# Substitutions in a minibinder against an AraC family regulator

The target is an AraC family transcriptional regulator from Granulicella, possibly just one domain of it.

Target sequence: MRELLGRERQRRARNRPAVRAGREARVSNAVQDVRAFTVLGLAARASNAAPEAIGALWGQVYAAGGAQSIAARLDDTIYSVYCEYEGDHTNPYTVVIGCAVAPDAATFEGMRKIHVDAGRFAVFPATGELPQSVMAAWAEVWRTPLERRYQADFERYENNSSATIYVGVQ

Starting binder: MSIYEKLGIDPNSEVDMAIFFGVSTAAPKADHKELGPDATDEELEEIVRRYFKKVKEALEEQRAQ

Predicted starting complex, target first:
């Protein structure tokens, strides 16, 4: 946990790339083909209007032992999966926070197993100190016109200052 | 003073740190004007503090059931 959050938020200069109006009409995040995978973790119903449930879910995940609570995990990478949208991002959805597992891994009491379909994802890297880099990456998502698919979106957390947001697109 | 002390977060509590992480990463999704691409560090900290406090209060109410 502490490795994900760092010890102290670093002072960050507000250094924006020079935007040349009219020369870069479209942006700028890569789109990748992502293979299907399965996450096992704790889940909660949430909405963008009241993100408290996401904070509480992260707290519950780490109260349970984080990745160590998932014996079937393929590795220690933590995923936060946004799924089961009632429509688009303005509607309720489910969040699952956990680890990748084999598709046929057993589901344990109190946990959800969620399948992320193979598809195309717009990729937003979040390099630098967490959580600030992920906050900035989500801000970039909101600035980017995307044809979102709304099957699943996810954050992939490595064990350092590197995270990546994947947004499902058509 | 650390950012955690400023926000009332116990940096030695894995649960507090996880809640802080969760509200911090979720705050930009809340479609708040303050969280646009030009949000200042102070604006982001205030949003995070507000949501962290809401989570802690909700957990206390749940336990007091």
């Amino acid at each position: 946990m502490r490795e994900l959050l760092g010890r102290e938020r670093q002072r960050r200069a507000r250094n924006r790339p020079a935007v040349r109006a009219g020369r870069e009409a479209r942006v700028s995040n890569a789109v990748q083909d992502v293979r299907a995978f399965t996450v096992l973790g704790l889940a909660a119903r949430a909405s963008n209007a009241a993100p408290e449930a996401i904070g509480a879910l992260w707290g519950q995940v780490y109260a349970a032992g984080g990745a160590q609570s998932i014996a079937a995990r393929l590795d220690d990478t933590i995923y936060s999966v946004y799924c089961e949208y009632e429509g688009d991002h303005t509607n309720p959805y489910t969040v699952v926070i956990g680890c990748a597992v084999a598709p046929d891994a057993a589901t344990f009491e109190g946990m959800r197993k969620i399948h992320v379909d193979a598809g195309r994802f717009a990729v937003f890297p979040a390099t630098g100190e967490l959580p600030q880099s992920v906050m900035a990456a989500w801000a970039e998502v909101w600035r980017t016109p995307l044809e979102r698919r709304y099957q699943a979106d996810f954050e992939r957390y490595e064990n350092n200052s590197s995270a990546t947001i994947y947004v499902g697109v058509q | 003073m650390s950012i955690y002390e400023k926000l009332g977060i116990d940096p030695n509590s894995e649960v507090d740190m996880a809640i802080f992480f969760g509200v911090s990463t979720a705050a930009p999704k809340a479609d708040h004007k303050e969280l646009g691409p030009d949000a200042t560090d102070e604006e982001l900290e205030e949003i995070v503090r507000r949501y962290f406090k809401k989570v802690k209060e909700a957990l206390e109410e749940q336990r007091a059931q």

None of these binders has been made or tested, so every structure and every effect on binding is a prediction.

## Step 1: T25S and K54N

In the binder's second helix, Thr25 rests on target Val134. In its third, Lys54 forms a salt bridge with target Glu52. The predicted change from T25S and K54N is a decrease in binding.

The variant has no reliable placement on the target. Losing either a packing methyl group or a positive charge could be responsible.

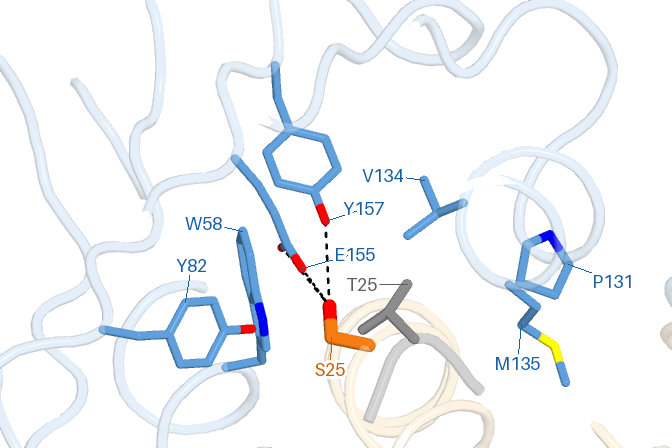
T25S near target Val134 and Met135, with the old side chain gray, the new one orange and target residues blue. Throughout, dashed lines are the polar contacts of just the one model drawn; the text goes by what most predictions agree on, which may be fewer bonds.

## Step 2: V15I and D41Y

Binder Val15, in the second helix, touches target Ala63, while Asp41, in the third, pairs with target Arg9. Set V15I and D41Y against the running best, and the predicted advantage goes to the running best.

The complex becomes uncertain. Isoleucine may crowd Ala63, and tyrosine cannot replace the salt bridge.

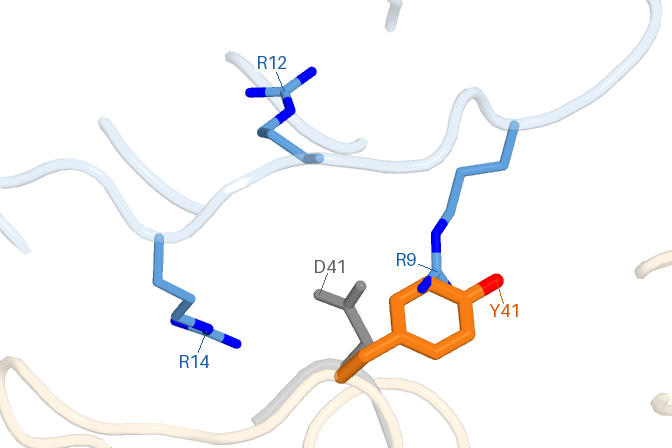
D41Y near target Arg9, Arg12 and Arg14, with the variant overlaid on the earlier pose.

## Step 3: A18L and E45H

Ala18, in the binder's second helix, lies against target Trp58 and Tyr62. Glu45, in the third, makes a salt bridge to target Arg9. With A18L and E45H in place, binding is expected to decrease.

No dependable pose emerges. Leucine may be too bulky for these rings, though the missing negative charge could also matter.

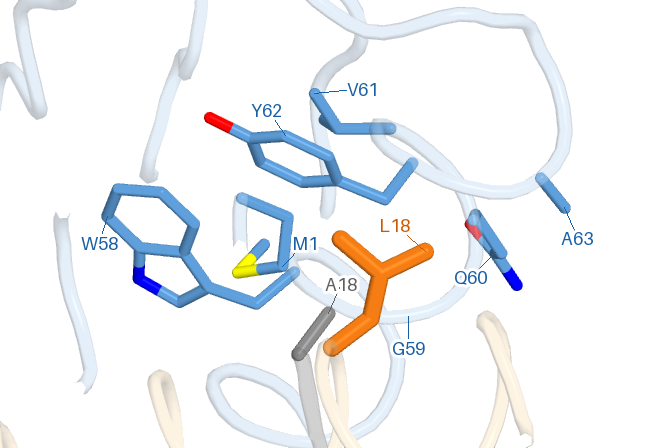
A18L near target Trp58 and Tyr62, with the variant overlaid on the earlier pose.

## Step 4: N12Q and V55W

The binder's loop residue Asn12 grazes target Arg2, and third-helix Val55 sits on target Glu52 and Ala56. The binder bearing N12Q and V55W is predicted to engage the target less tightly than the running best.

Its position is unresolved. Fitting tryptophan into a valine's space seems the likelier difficulty, but neither substitution is tried alone.

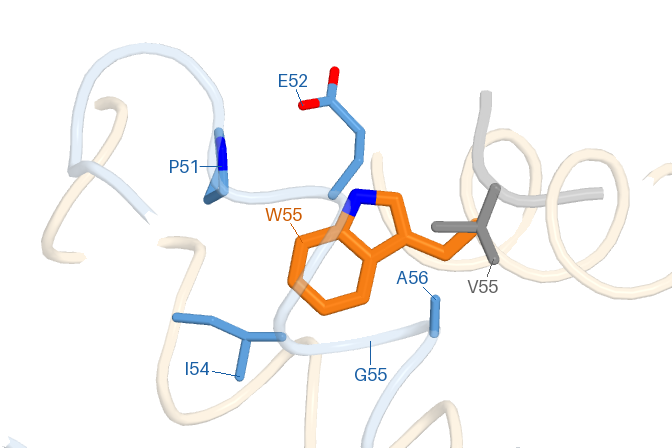
V55W beside target Glu52, Gly55 and Ala56.

## Step 5: V23G and K29P

In the binder's second helix, Val23 brushes target Gly55. Lys29 contacts target Asn48, Tyr82, Trp138 and Trp142, hydrogen bonding to Tyr82. As a result of V23G and K29P, predicted affinity is lost.

The model cannot place this variant convincingly. Glycine and proline both tend to destabilize helices, and proline lacks lysine's reach.

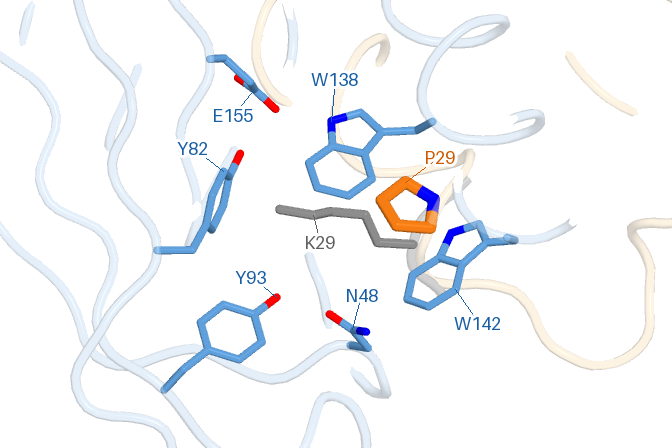
K29P near target Tyr82, Trp138 and Trp142, with the variant overlaid on the earlier pose.

## Step 6: A18Y

Consider A18Y, which replaces the binder's methyl group against target Trp58 and Tyr62. It worsens predicted binding.

No trustworthy pose remains, and this time a single substitution is responsible. The likely reading is that the helix sits too close to the target here to admit a ring.

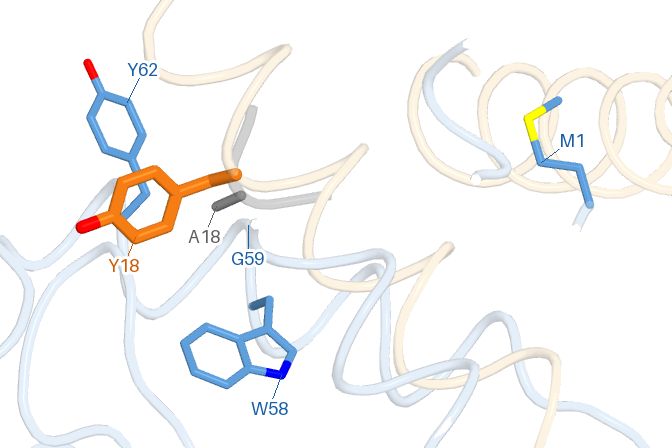
A18Y beside target Trp58, Gly59 and Tyr62.

## Step 7: A27F

Ala27, in the binder's second helix, has no consistent contact with the target. The predicted change from A27F is an increase in binding, and this variant becomes the running best.

Phe27 makes no lasting contact either, but the binder shifts. Its Lys29 gains a salt bridge to target Glu155 and its Leu59 meets target Ala56 and Gln60, while its Lys54 stops packing on target Glu52. The benefit appears indirect, perhaps through how the binder sits.

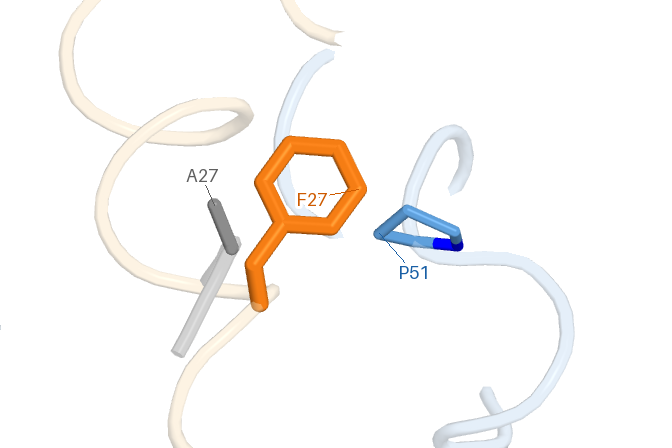
A27F near target Pro51.

## Step 8: K29R and D38N

Binder Lys29 now lies along target Tyr82 and Trp138, hydrogen bonds to Tyr82, pairs with Glu155 and has a backbone hydrogen bond to Asn48. The binder's loop residue Asp38 makes no regular contact. K29R with D38N versus the running best is roughly a predicted tie, so neither is kept.

Arg29 retains the packing and backbone bond but loses the Tyr82 hydrogen bond and salt bridge, suggesting that those are dispensable. Asn38 stays off the target, and binder Asp41 comes near the like-charged target Glu8.

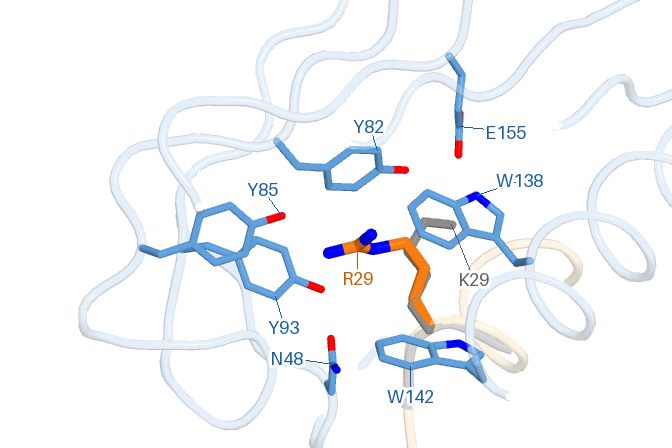
K29R among target Asn48, Tyr82, Trp138 and Glu155.

## Step 9: V15T

Binder Val15 packs against target Ala63. Once V15T is introduced, binding is expected to fall sharply relative to the running best.

Thr15 only skims target Gly59 and Ala63, although binder Lys54 regains its packing on target Glu52. Threonine has nearly valine's shape, so the likely problem is a hydroxyl where a snug nonpolar contact is needed.

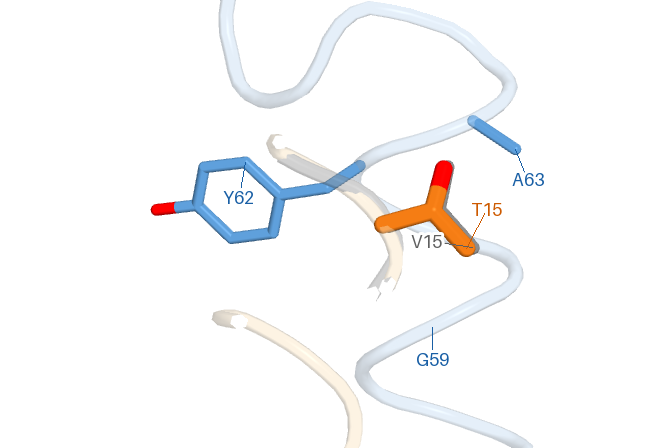
V15T beside target Gly59, Tyr62 and Ala63.

## Step 10: M1E and F21H

The binder's Met1 has no stable target contact, while second-helix Phe21 nestles among target Trp58, Leu130, Pro131 and Tyr157. The binder bearing M1E and F21H is predicted to engage the target more tightly, and both are carried forward.

His21 keeps those neighbors, adds target Val134 and hydrogen bonds to Tyr157. Glu1 stays clear, and binder Leu59 loses target Ala56 and Gln60. A ring that both packs and hydrogen bonds is a plausible explanation, though a contribution from Glu1 cannot be excluded.

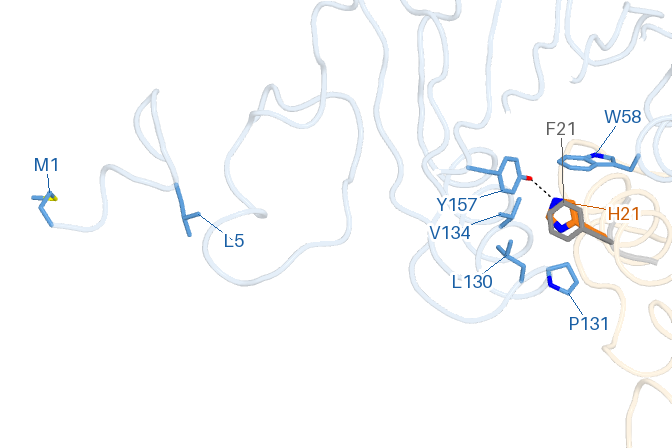
F21H among target Trp58, Leu130, Pro131, Val134 and Tyr157.

## Step 11: V23G and K29V

Binder Val23 lightly touches target Pro51 and Gly55, while Lys29 engages target Tyr82, Trp138 and Glu155. As a result of V23G and K29V, a great deal of predicted affinity is lost.

The binder has no clear placement. Glycine may loosen the helix, and short, branched valine may be a poor stand-in for lysine.

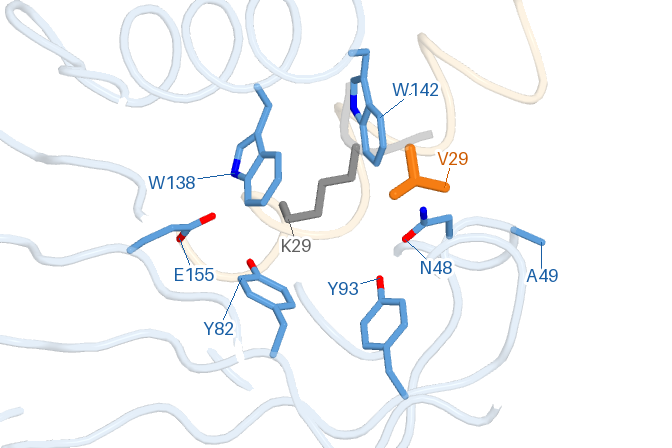
K29V near target Tyr82, Trp138 and Glu155, with the variant overlaid on the earlier pose.

## Step 12: A18Q and F27Y

Consider A18Q and F27Y. Binder Ala18 faces target Trp58 and Tyr62, and Phe27 now rests on target Pro51. The pair greatly worsens predicted binding.

The pose cannot be trusted. Glutamine fits the pattern of larger residues faring poorly at position 18, but the hydroxyl added at 27 may share the blame.

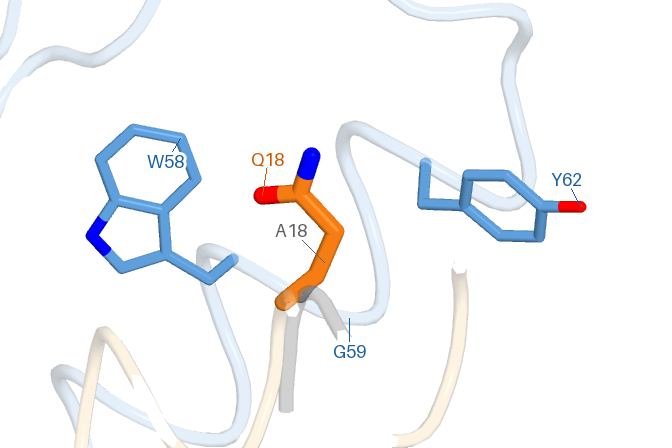
A18Q beside target Trp58, Gly59 and Tyr62.

## Step 13: E14R and S24P

In the binder's second helix, Glu14 just reaches target Tyr62, and Ser24 fits against target Pro131 and Met135. The predicted change from E14R and S24P is a large decrease in binding.

No credible complex results. A mid-helix proline probably distorts the binding surface, although the charge reversal remains a possible cause.

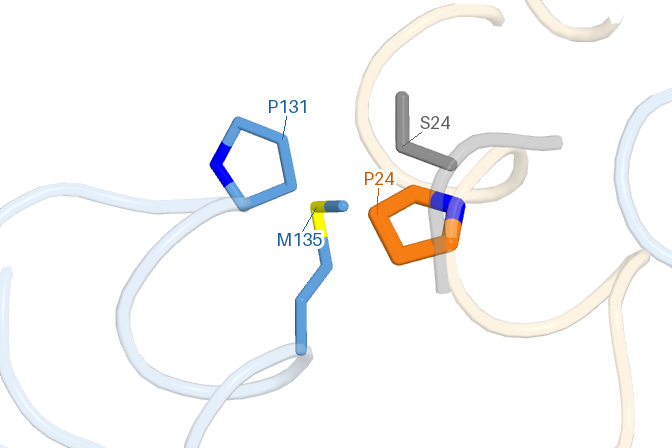
S24P near target Pro131 and Met135, with the variant overlaid on the earlier pose.

## Step 14: F27H and K29L

Binder Phe27 touches target Pro51, and Lys29 reaches target Tyr82, Trp138 and Glu155. Between the F27H and K29L variant and the running best, predicted binding is about even, so the running best stays.

The binder repositions. His27 meets target Trp138 and Trp142, while Leu29 contacts target Asn48 and Tyr93, with a backbone hydrogen bond to Asn48. Binder Leu59 gains target Gln60, but Pro28 leaves target Met135 and Ala30 leaves Asn48. The new contacts seem to offset the lost ones, even without a charge at 29.

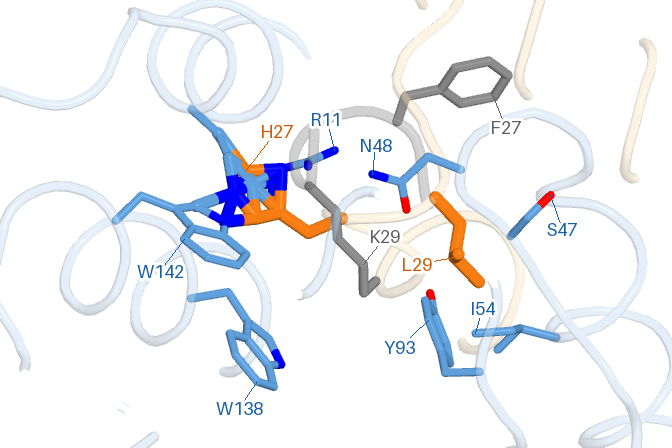
F27H and K29L near target Asn48, Tyr93, Trp138 and Trp142, with the old binder overlaid on the new pose.

## Step 15: S24G and R63N

Binder Ser24 contacts target Pro131 and Met135, while third-helix Arg63 grazes target Ala63. With S24G and R63N, binding is expected to drop below that of the running best.

Gly24 keeps only a faint touch on Met135 and Asn63 has no lasting contact, though binder Leu44 picks up target Met1. Lost packing and added flexibility at 24 are the likelier causes.

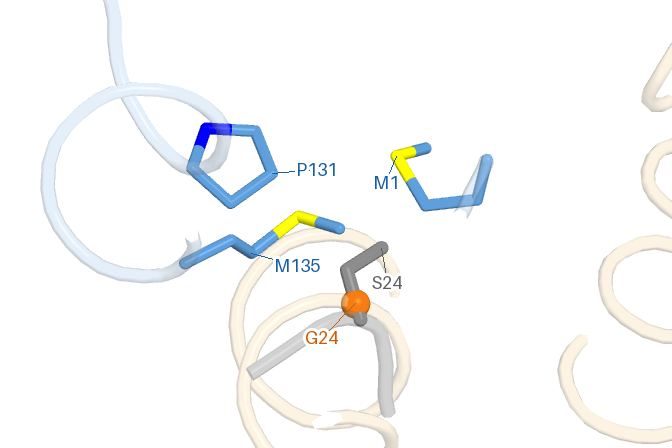
S24G beside target Pro131 and Met135.

## Step 16: F20M and Y51R

Binder Phe20, in the second helix, covers target Pro131. Tyr51, in the third, lies on target Pro51 and Glu52. The binder bearing F20M and Y51R is predicted to engage the target much less tightly.

Met20 still touches Pro131, but Arg51 makes no steady contact despite a charge that might suit Glu52. In the shifted pose, binder His21, Phe27 and Lys29 lose target Val134, Pro51 and Glu155, respectively. Binder His32 and Lys54 gain packing on target Trp142 and Glu52. One or both aromatic rings may have held the earlier arrangement in place.

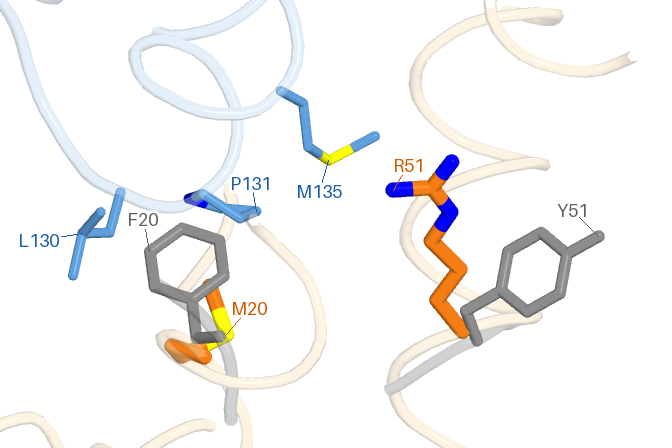
F20M and Y51R, with target Leu130, Pro131 and Met135 drawn and the old binder overlaid on the new pose.

## Step 17: P28F and A58F

Pro28, in the binder's second helix, touches target Met135 and has a backbone hydrogen bond to target Trp142. Third-helix Ala58 has no regular contact. As a result of P28F and A58F, predicted affinity is gained, and both join the running best.

Phe28 preserves proline's contacts, and Phe58 reaches target Ala56. Binder Val15 and Ile19 now meet target Gly59, while Lys29 trades its Tyr82 hydrogen bond and Glu155 salt bridge for packing on target Tyr93. Broader nonpolar contact, a more regular helix or both could explain the gain.

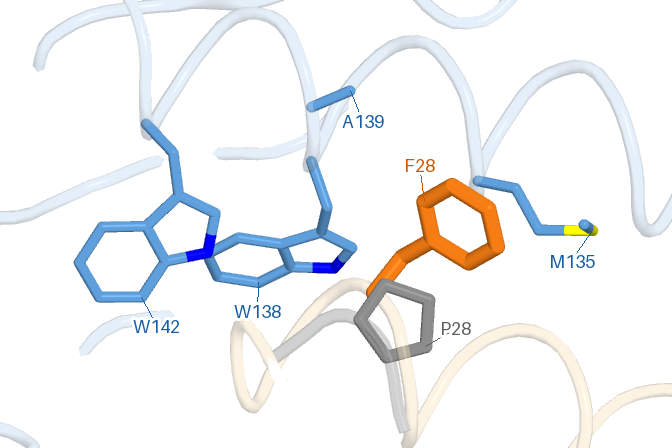
P28F near target Met135, Trp138, Ala139 and Trp142.

## Step 18: H32L

Consider H32L, in the loop after the binder's second helix, where His32 packs on target Pro51 and hydrogen bonds to the backbone of target Ala49. It weakens predicted binding.

Leu32 merely brushes target Arg12, and binder Ser24 loses target Met135. Leucine's side chain cannot hydrogen bond, which probably leaves the loop less well anchored.

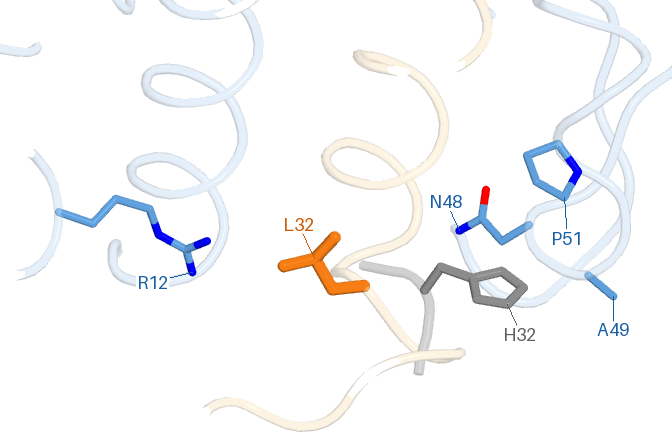
H32L near target Arg12, Ala49 and Pro51.

## Step 19: K29V and Q62W

Binder Lys29 packs on target Tyr82, Tyr93 and Trp138, with a backbone hydrogen bond to Trp142 and the like-charged Arg148 nearby. Third-helix Gln62 hydrogen bonds to target Gln60. The predicted change from K29V and Q62W is a steep decrease in binding.

The pose moves. Val29 keeps only Tyr82 and Trp138, Trp62 hardly reaches target Gln60 and Ala63, and binder Val15 leaves target Gly59. Both substitutions give up a hydrogen bond, so either may contribute.

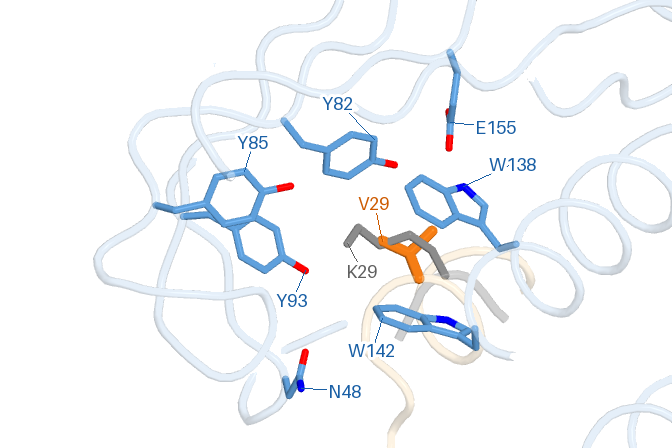
K29V among target Tyr82, Tyr93, Trp138 and Trp142.

## What this target wants from a binder

The overall best design comes from step 17 and carries M1E, F21H, A27F, P28F and A58F. Its interface is modelled with confidence, and its predicted binding is far better than the starting binder's.

Final binder: ESIYEKLGIDPNSEVDMAIFHGVSTAFFKADHKELGPDATDEELEEIVRRYFKKVKEFLEEQRAQ

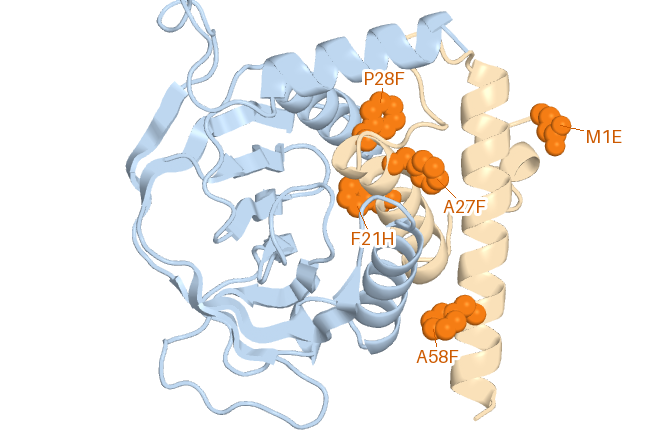
The final complex, with the target pale blue, the binder pale orange and side chains that differ from the start as orange spheres.

The binder's second helix carries most of the interface. The predictions favor nonpolar valine at 15 against target Gly59 and Ala63, and tiny alanine at 18 against target Trp58 and Tyr62. They favor phenylalanine at 27, beside target Pro51. Histidine at 21, bonding to target Tyr157, and phenylalanine at 28, on target Met135, also appear suitable, though each arrived with another substitution. Phe20, Ser24 and Thr25 cover the target's Pro131, Val134 and Met135 patch.

At binder position 29, packing near the target's aromatic residues seems to matter more than charge: variants with arginine or leucine hold level, while those with valine or proline fall behind. In the following loop, the predictions favor histidine at 32, bonding to the target's Ala49 backbone. The third helix adds nonpolar packing on target Ala56 through Val55, Phe58 and Leu59. Its Tyr51 and Lys54 meet target Glu52, and its Gln62 bonds to target Gln60.

The clearest things to avoid, by these predictions, are bulk at 18, a polar group at 15 and loss of the hydrogen bond at 32. Paired substitutions also caution against introducing glycine or proline into the second helix, or giving up the aromatic rings at 20 and 51 together.